A nanobody against a DNA alkylation repair protein from Rhodobacterales

A methionine on one of the target's helices lay at the heart of this site, its flexible side chain covered by phenylalanines from the starting nanobody. Around it, the DNA alkylation repair protein from Rhodobacterales presented a largely helical surface of tryptophans, small nonpolar residues and charged groups. All structures and binding effects described here came from computer prediction, with no measurement at the bench.

Target sequence: MVEGWVSAPHLWTRRAALVMTLPWTRQNFPRPAELAVRDRVLGWCATLAPDRDWFIQKAVAWWVRDLSRHDPARARQFLADHGETLKPFARKEAARHLTT

Starting nanobody sequence: QVQLQESGGGLVQAGGSLRLSCAASGRTLRIYAMGWFRQAPGKEREFVAAVFWAKGETYYADSVKGRFTISRDNAKNTVFLQMNSLKPEDTAVYYCAGVWLSDDDDEDDYSFYWGKGTQVTVSS

A model of the two together, with the target as the first chain:
Amino acid sequence: MVEGWVSAPHLWTRRAALVMTLPWTRQNFPRPAELAVRDRVLGWCATLAPDRDWFIQKAVAWWVRDLSRHDPARARQFLADHGETLKPFARKEAARHLTT
Amino acid sequence: QVQLQESGGGLVQAGGSLRLSCAASGRTLRIYAMGWFRQAPGKEREFVAAVFWAKGETYYADSVKGRFTISRDNAKNTVFLQMNSLKPEDTAVYYCAGVWLSDDDDEDDYSFYWGKGTQVTVSS
Repeated sequence: MVEGWVSAPHLWTRRAALVMTLPWTRQNFPRPAELAVRDRVLGWCATLAPDRDWFIQKAVAWWVRDLSRHDPARARQFLADHGETLKPFARKEAARHLTT
Repeated sequence: QVQLQESGGGLVQAGGSLRLSCAASGRTLRIYAMGWFRQAPGKEREFVAAVFWAKGETYYADSVKGRFTISRDNAKNTVFLQMNSLKPEDTAVYYCAGVWLSDDDDEDDYSFYWGKGTQVTVSS
């Protein structure tokens, strides 16, 4: 269980955890614990989506883009729910590998 | 291509200290962030600490705050983890990790690398 980074209340700590959890997007056959990590990080991505900081927008975009190569339905759902709160460059990057 | 080489692990008694190092090597490097994860037997790999390279901002898991300090040496592309007041619960394989930005054009791309890990064992 990844308790250290899931108990971080501060936005900046969640940004760091977001970047350092990028490998959790890459499992083709994720176990329930790995799916739970994805759910948690996507929740953080949703919270961070309105933040206008370029580095935060980039981190969210990377996470969703990489997830889309392994679970496109979840990436597509995230963008349907939160894509309009992302800056245009980040929304475009997050959707780069998705087809409508 | 980037290689991460960890050092500094070992056996130490509770209350003791260790300093881990991780040196990055490769041709052209634009480091975005480096950090440490750990994995205890039977547990999932967990975040420990990270440093963002440009401004040196640091972040810690709650379980290590106040005891561990991450730092970097820009000139040597090296990250350190100073581990003080060690507890048996800190026993794990510690993995260096890093995010590099691509040298390519404006594609906004990255590469993620893991080290091979170094064992830290904290005895009673």

Residues were numbered sequentially along each chain, without an antibody numbering scheme. Each candidate was made from the working design, the best found up to that point, and compared with it. Replaced residues always belonged to the binder, and the residues they touched to the target.

The first candidate had phenylalanine in place of Leu101, a residue of the CDR3 loop that rested against the target's Trp62. Predicted affinity stayed about level. The ring kept that contact and reached Trp54, while the binder's Asp108 packed against the target's Glu93 and Arg96 instead of Lys58 and formed a salt bridge with Arg96. These changes brought no evident net benefit, and leucine was retained.

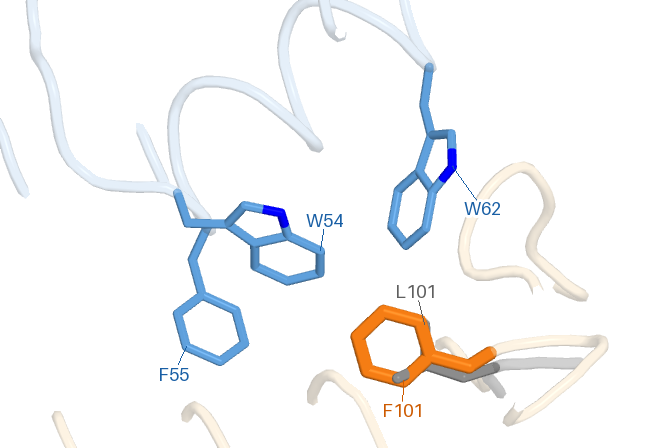
Phenylalanine in place of Leu101 near Trp54, Phe55 and Trp62, with the old side chain gray, the new one orange and target residues blue. Dashes in these pictures mark polar contacts in a single prediction; the discussion ignores those that don't recur across predictions.

Valine was put in place of Tyr110, also in CDR3, which lay against Leu22, Trp62 and Asp66 and hydrogen bonded to Arg26 and Asp66. According to the model, this likely diminished binding. The complex could not be placed with confidence, but valine offered neither the reach of the ring nor its hydroxyl, and either loss could have mattered.

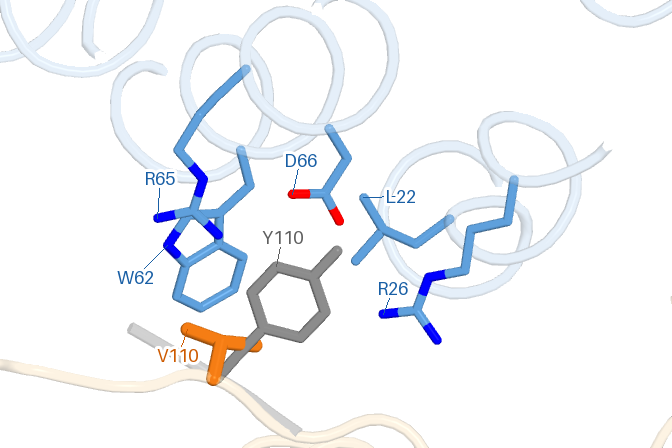
Valine in place of Tyr110, laid onto the earlier pose beside the target's Leu22, Arg26, Trp62 and Asp66.

Another candidate carried isoleucine in place of Phe112, the CDR3 residue covering the target's Met20 and Pro23. In simulations it was predicted to bind less favorably than the working design, and its position was uncertain. Isoleucine preserved the nonpolar character, so the size or flat face of the ring probably counted.

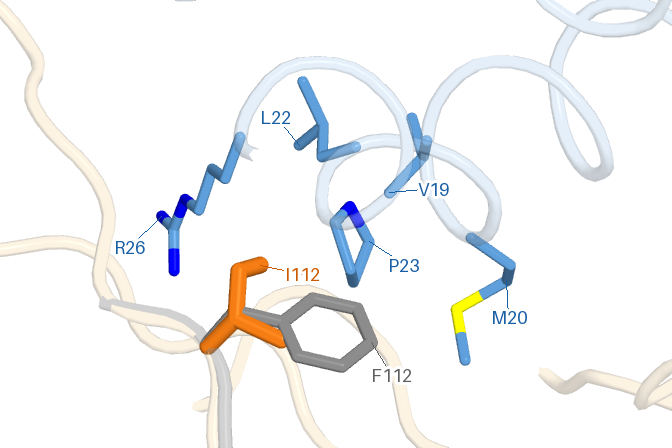
Isoleucine in place of Phe112, laid onto the earlier pose near the target's Met20 and Pro23.

Arginine in place of Tyr32 was combined with threonine in place of Phe112. The tyrosine, in CDR1, had touched Val19, Phe55 and Trp62, and the phenylalanine Met20 and Pro23. The pair made predicted binding weaker, with no dependable structure. Both replacements put polar groups where rings had met nonpolar surface, and their effects could not be separated.

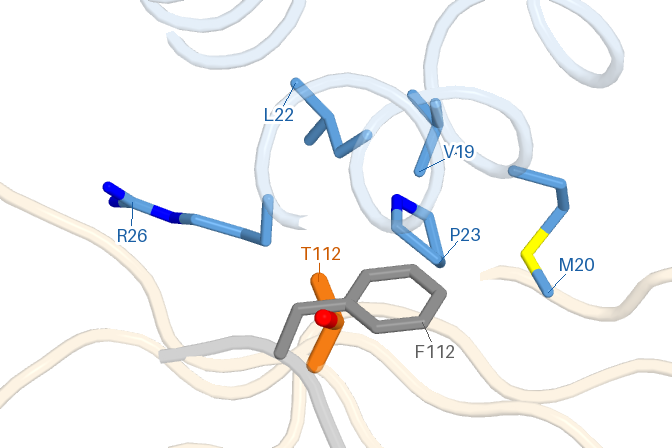
Threonine in place of Phe112, with the target's Val19, Met20 and Pro23.

In CDR2, serine was tried in place of Phe52, which lay across Arg15, Ala16 and Val19 of the target. Given this replacement, the binder was expected to bind far worse. No trustworthy arrangement emerged, though serine was presumably too small to cover that stretch of helix.

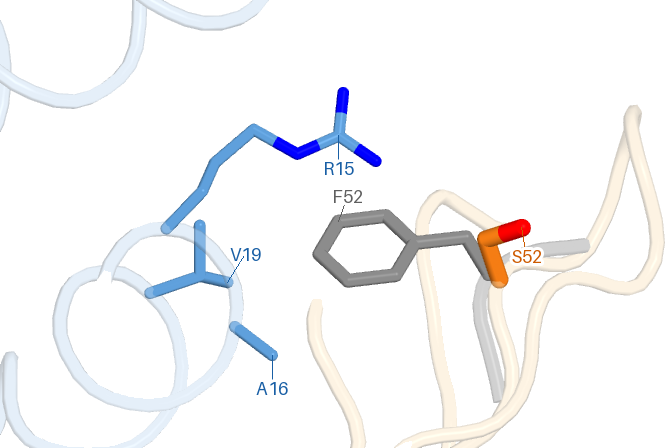
Serine in place of Phe52, laid onto the earlier pose beside the target's Arg15, Ala16 and Val19.

Asparagine in place of Tyr110 altered the residue that contacted Leu22 and Trp62 and bonded to Arg26 and Asp66. Predicted affinity fell sharply, and the binding geometry was unresolved. An amide can form hydrogen bonds, but on so short a side chain it probably could not reach the same partners or stand in for the ring.

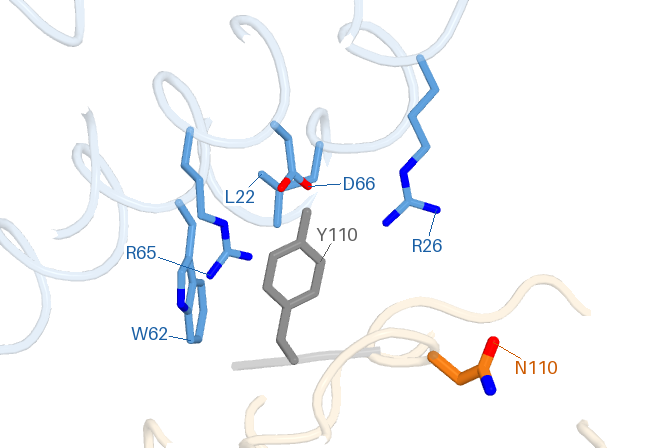
Asparagine in place of Tyr110, laid onto the earlier pose near the target's Arg26, Trp62 and Asp66.

Serine in place of Tyr32 was tested alone, exchanging the ring that met Val19, Phe55 and Trp62. The model indicated greatly diminished binding and gave no reliable complex. Both residues carry a hydroxyl, which suggested that the ring supplied the needed surface and reach.

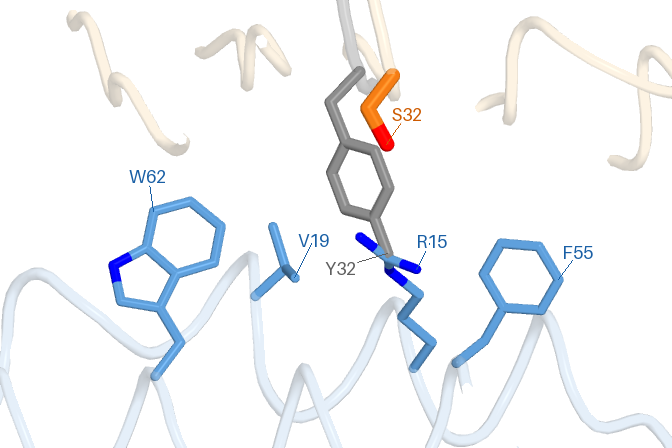
Serine in place of Tyr32, with the target's Val19, Phe55 and Trp62.

Asparagine was introduced in place of Gly35, a CDR1 residue that only grazed the target's Met20. The variant was computed to bind less favorably and could not be positioned securely. A polar side chain may have crowded the space beside the methionine, or disturbed the nanobody's own fold.

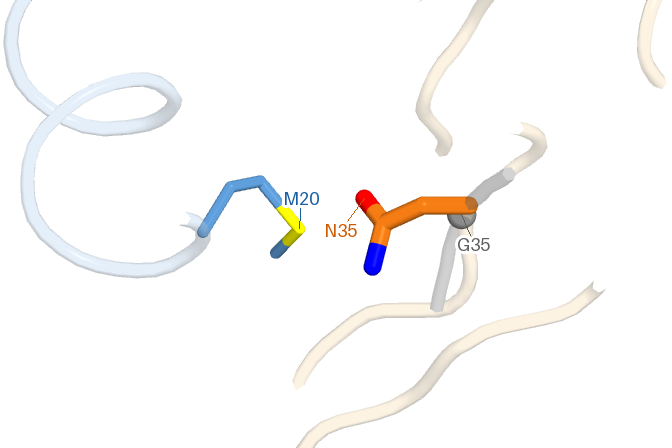
Asparagine in place of Gly35, beside the target's Met20.

One candidate joined valine in place of Ala33 with methionine in place of Asp108. The alanine, in CDR1, had no consistent target contact. The aspartate, in CDR3, lay against Lys58, formed a salt bridge with it, and made a backbone hydrogen bond to Arg65. Together the replacements made predicted binding much stronger, and this became the working design.

Val33 now touched the target's Met20. Met108 lay against Lys58 and Glu93, with backbone hydrogen bonds to both Trp62 and Arg65. The binder's Glu107 took over the salt bridge to Lys58 and its Asp109 paired with Arg96, while its Phe52 lost contact with Val19. Added nonpolar packing with charge pairing preserved was a plausible explanation, but neither replacement could be credited alone.

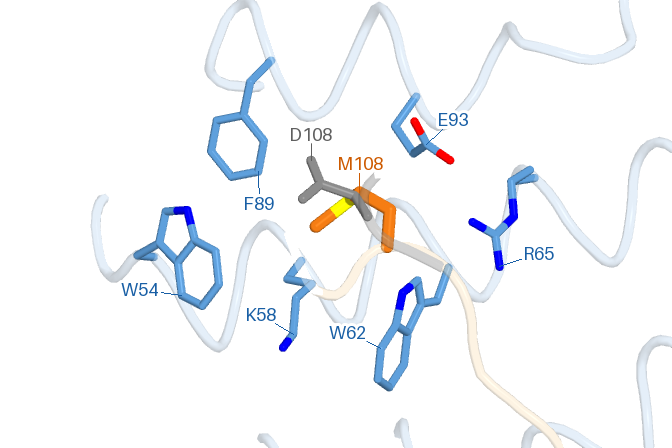
Methionine in place of Asp108, among the target's Lys58, Trp62, Arg65 and Glu93.

Leucine in place of Ala50 was paired with tryptophan in place of Tyr110. The alanine, in CDR2, touched Met20; the tyrosine touched Leu22 and Trp62 and hydrogen bonded to Asp66. With both, the binder was expected to bind far worse, and no credible complex was obtained. Either larger side chain might have overfilled its space, and tryptophan also lacked the tyrosine hydroxyl.

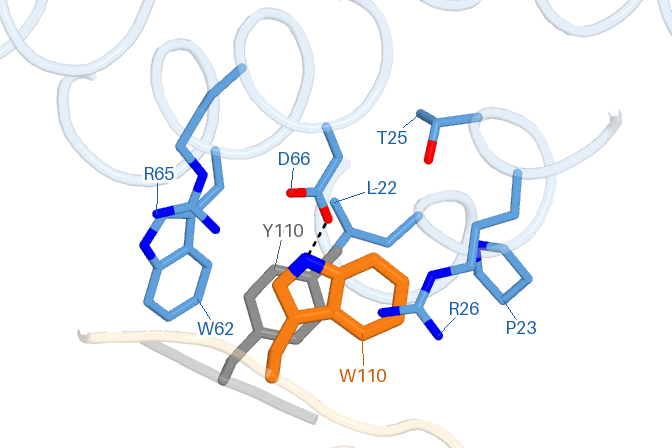
Tryptophan in place of Tyr110, with the target's Leu22, Trp62 and Asp66.

Tryptophan was then put in place of Met108, which lay against Lys58 and Glu93. Predicted affinity rose, and the replacement was carried forward. The indole kept those contacts and the backbone hydrogen bonds while also packing against Ala61, Trp62 and Phe89. It apparently filled a recess that methionine had only partly occupied, outweighing the loss of the salt bridge from the binder's Asp109 to Arg96.

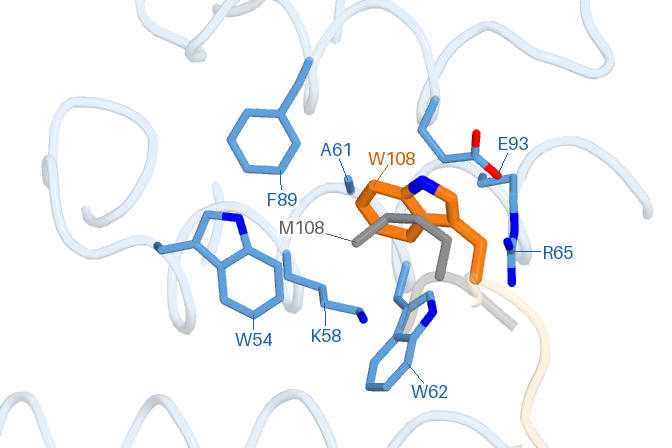
Tryptophan in place of Met108, among the target's Lys58, Ala61, Trp62, Phe89 and Glu93.

Tyrosine in place of Val33 enlarged a side chain that touched only Met20. By the model's account, binding likely diminished. The tyrosine reached Ala16 and Val19 as well and hydrogen bonded to Arg15, but the binder's Phe47 lost Met20 and its Phe52 lost Ala16. The ring seemed to win its contacts by displacing its neighbors, and valine stayed.

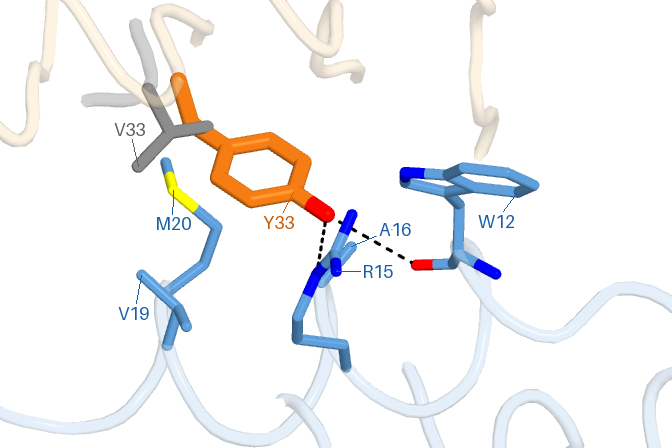
Tyrosine in place of Val33, with the target's Arg15, Ala16, Val19 and Met20.

Serine was tried in place of Tyr59, a CDR2 residue then resting on the target's Trp12 and Ala16. In simulations this candidate was predicted to bind more favorably, and it became the working design. Ser59 hydrogen bonded to Thr13, and the binder's Glu57 gave up its salt bridge with Arg15 and settled against Trp12. A small polar residue may have allowed a closer fit at this edge of the site.

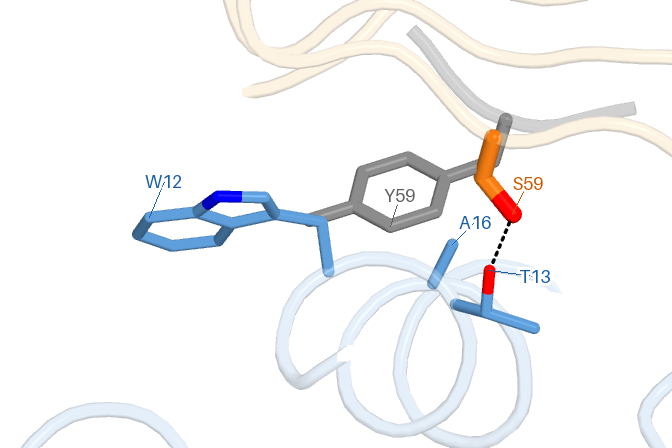
Serine in place of Tyr59, near the target's Trp12, Thr13 and Ala16.

Arginine in place of Trp108 exchanged the indole lodged among Lys58, Ala61, Trp62, Phe89 and Glu93. It made predicted binding much weaker. That packing vanished, as did the backbone hydrogen bond to Trp62, though the one to Arg65 survived. The arginine lay against the target's Arg96, so repulsion between like charges probably compounded the loss.

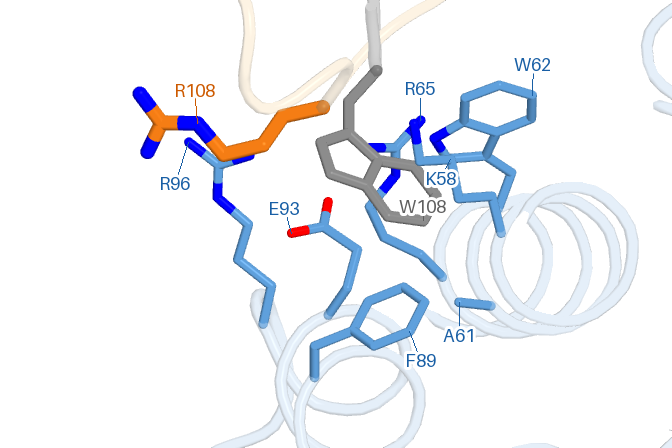
Arginine in place of Trp108, with the target's Trp62, Arg65, Phe89 and Arg96.

Leucine was placed at two positions together, in place of Tyr32 and of Phe112. The tyrosine by now hydrogen bonded to Arg15 and touched Val19 and Trp62, while the phenylalanine still covered Met20 and Pro23. The binder was expected to bind far worse, and its placement was unreliable. As in earlier candidates, nonaromatic residues seemed poor substitutes here, although the share of each was unknown.

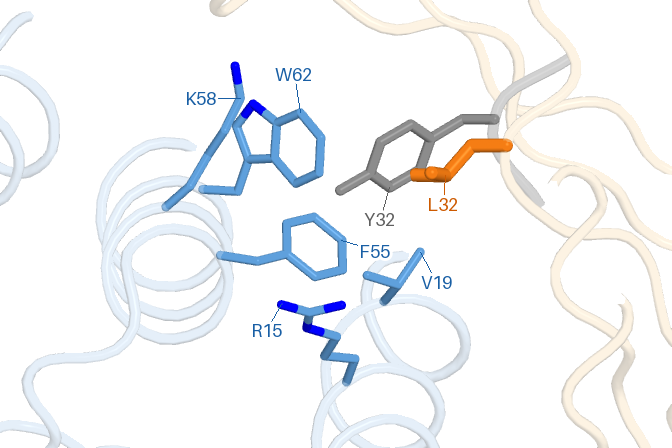
Leucine in place of Tyr32, with the target's Arg15, Val19 and Trp62.

Isoleucine in place of Val99 added one carbon to a CDR3 residue touching the target's Val19. Predicted affinity dropped steeply. Ile99 still met Val19, and the binder's Phe52 regained it, but Tyr32 lost both that contact and its hydrogen bond to Arg15. The framework's Glu44 also lost a salt bridge to the target's Arg31. Crowding around Val19 may have dislodged the tyrosine, though the contacts only partly explained so large an effect.

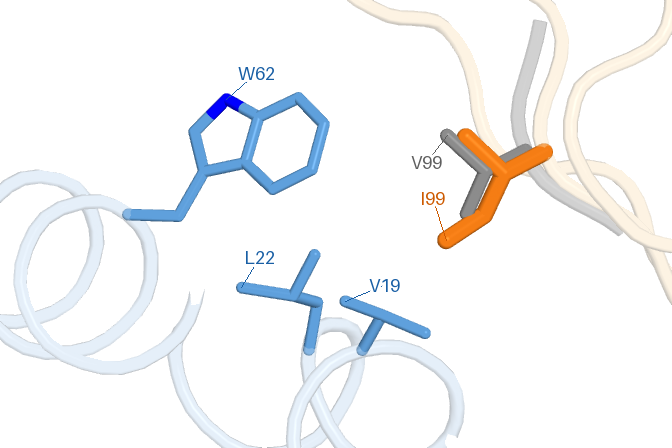
Isoleucine in place of Val99, near the target's Val19, Leu22 and Trp62.

Arginine was tested in place of Phe52, which lay on Arg15 and Ala16. The model pointed to greatly diminished binding, without settling on a clear structure. The replacement removed the ring and probably brought a positive charge close to the target's Arg15.

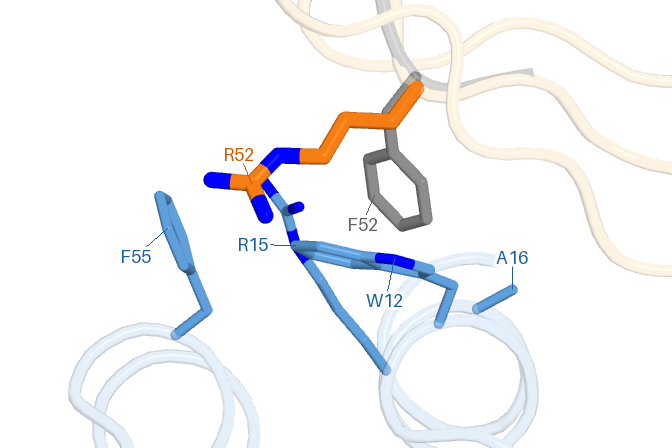
Arginine in place of Phe52, laid onto the earlier pose near the target's Arg15 and Ala16.

Asparagine in place of Phe52 put a neutral amide at the same contact with Arg15 and Ala16. In the simulated complex, predicted binding was far less favorable. Asn52 scarcely reached Ala16 and the nanobody shifted: its Tyr32 gained Phe55, but Ala50 left Met20, Glu57 left Trp12, and Ser59 lost its bond to Thr13. Together with the serine and arginine results, this suggested that the phenyl ring held CDR2 against the helix.

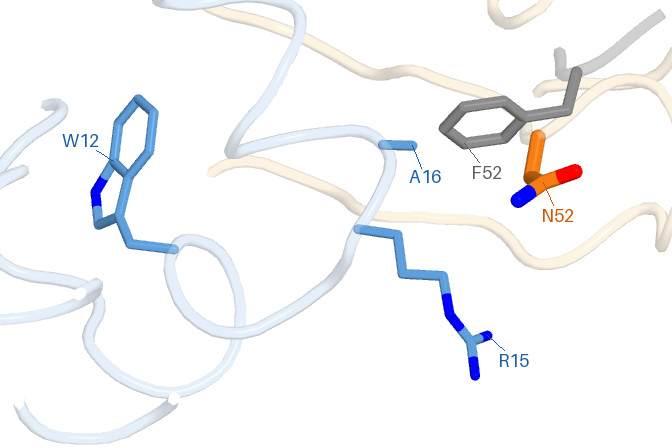
Asparagine in place of Phe52, with the target's Trp12, Arg15 and Ala16.

Isoleucine in place of Thr58 was combined with arginine in place of Ser59, both in CDR2. The threonine had brushed Trp12, and the serine had bonded to Thr13. The pair made predicted binding much weaker. Ile58 found no lasting contact, whereas Arg59 kept a hydrogen bond to Thr13 and packed against Trp5, Trp12 and Thr13. The binder's Ala50 lost Met20, and its Glu44 lost the salt bridge to Arg31. Renewed bulk at position 59 may have pushed the binder out of its close fit, but the isoleucine could also have contributed.

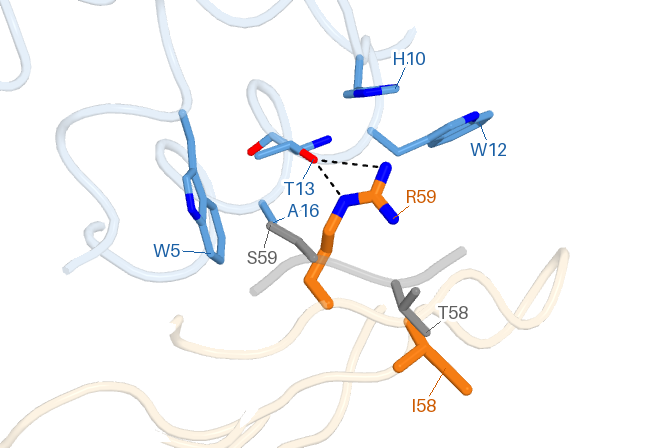
Arginine in place of Ser59 and isoleucine in place of Thr58, near the target's Trp5, Trp12 and Thr13.

The best design overall carried valine in place of Ala33, serine in place of Tyr59 and tryptophan in place of Asp108. It was predicted to bind far better than the starting nanobody, and its interface was modelled with confidence.

Final nanobody sequence: QVQLQESGGGLVQAGGSLRLSCAASGRTLRIYVMGWFRQAPGKEREFVAAVFWAKGETSYADSVKGRFTISRDNAKNTVFLQMNSLKPEDTAVYYCAGVWLSDDDDEWDYSFYWGKGTQVTVSS

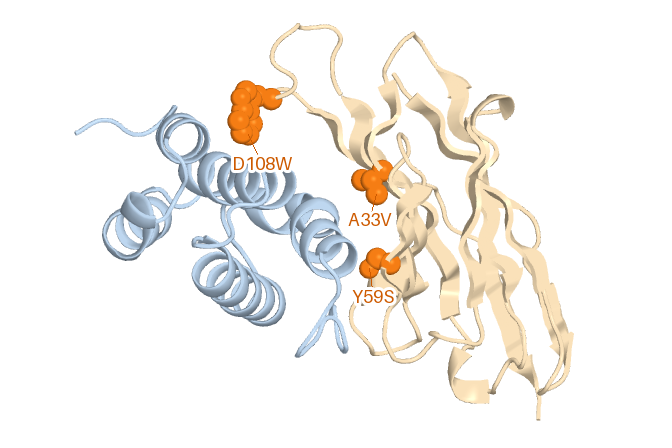
The final complex, with the target pale blue, the binder pale orange and the side chains that differ from the start as orange spheres.

The predictions favored a binder that enclosed the target's Met20 in nonpolar side chains: Phe112 and the compact Val33 and Ala50, with the untested framework residues Phe37 and Phe47. They also favored aromatic rings at four further positions: Phe52 on the target's Arg15 and Ala16, Tyr32 on Val19 and Trp62, Tyr110 on Leu22 and Trp62 with a hydrogen bond to Asp66, and Trp108 in the recess formed by Lys58, Ala61, Trp62, Phe89 and Glu93. Small residues were preferred between and beside these rings, with glycine at binder position 35, valine at 99 and serine at 59, while position 101 accepted leucine or phenylalanine.

The changes to avoid, on these predictions, were smaller or nonaromatic substitutes for Tyr32, Phe52, Tyr110 and Phe112, positive charge beside the target's Arg15 or Arg96, and extra bulk around its Val19 and Met20. A larger side chain was favored where the target appeared to have room for it, and disfavored where its new contacts came at the expense of its neighbors'.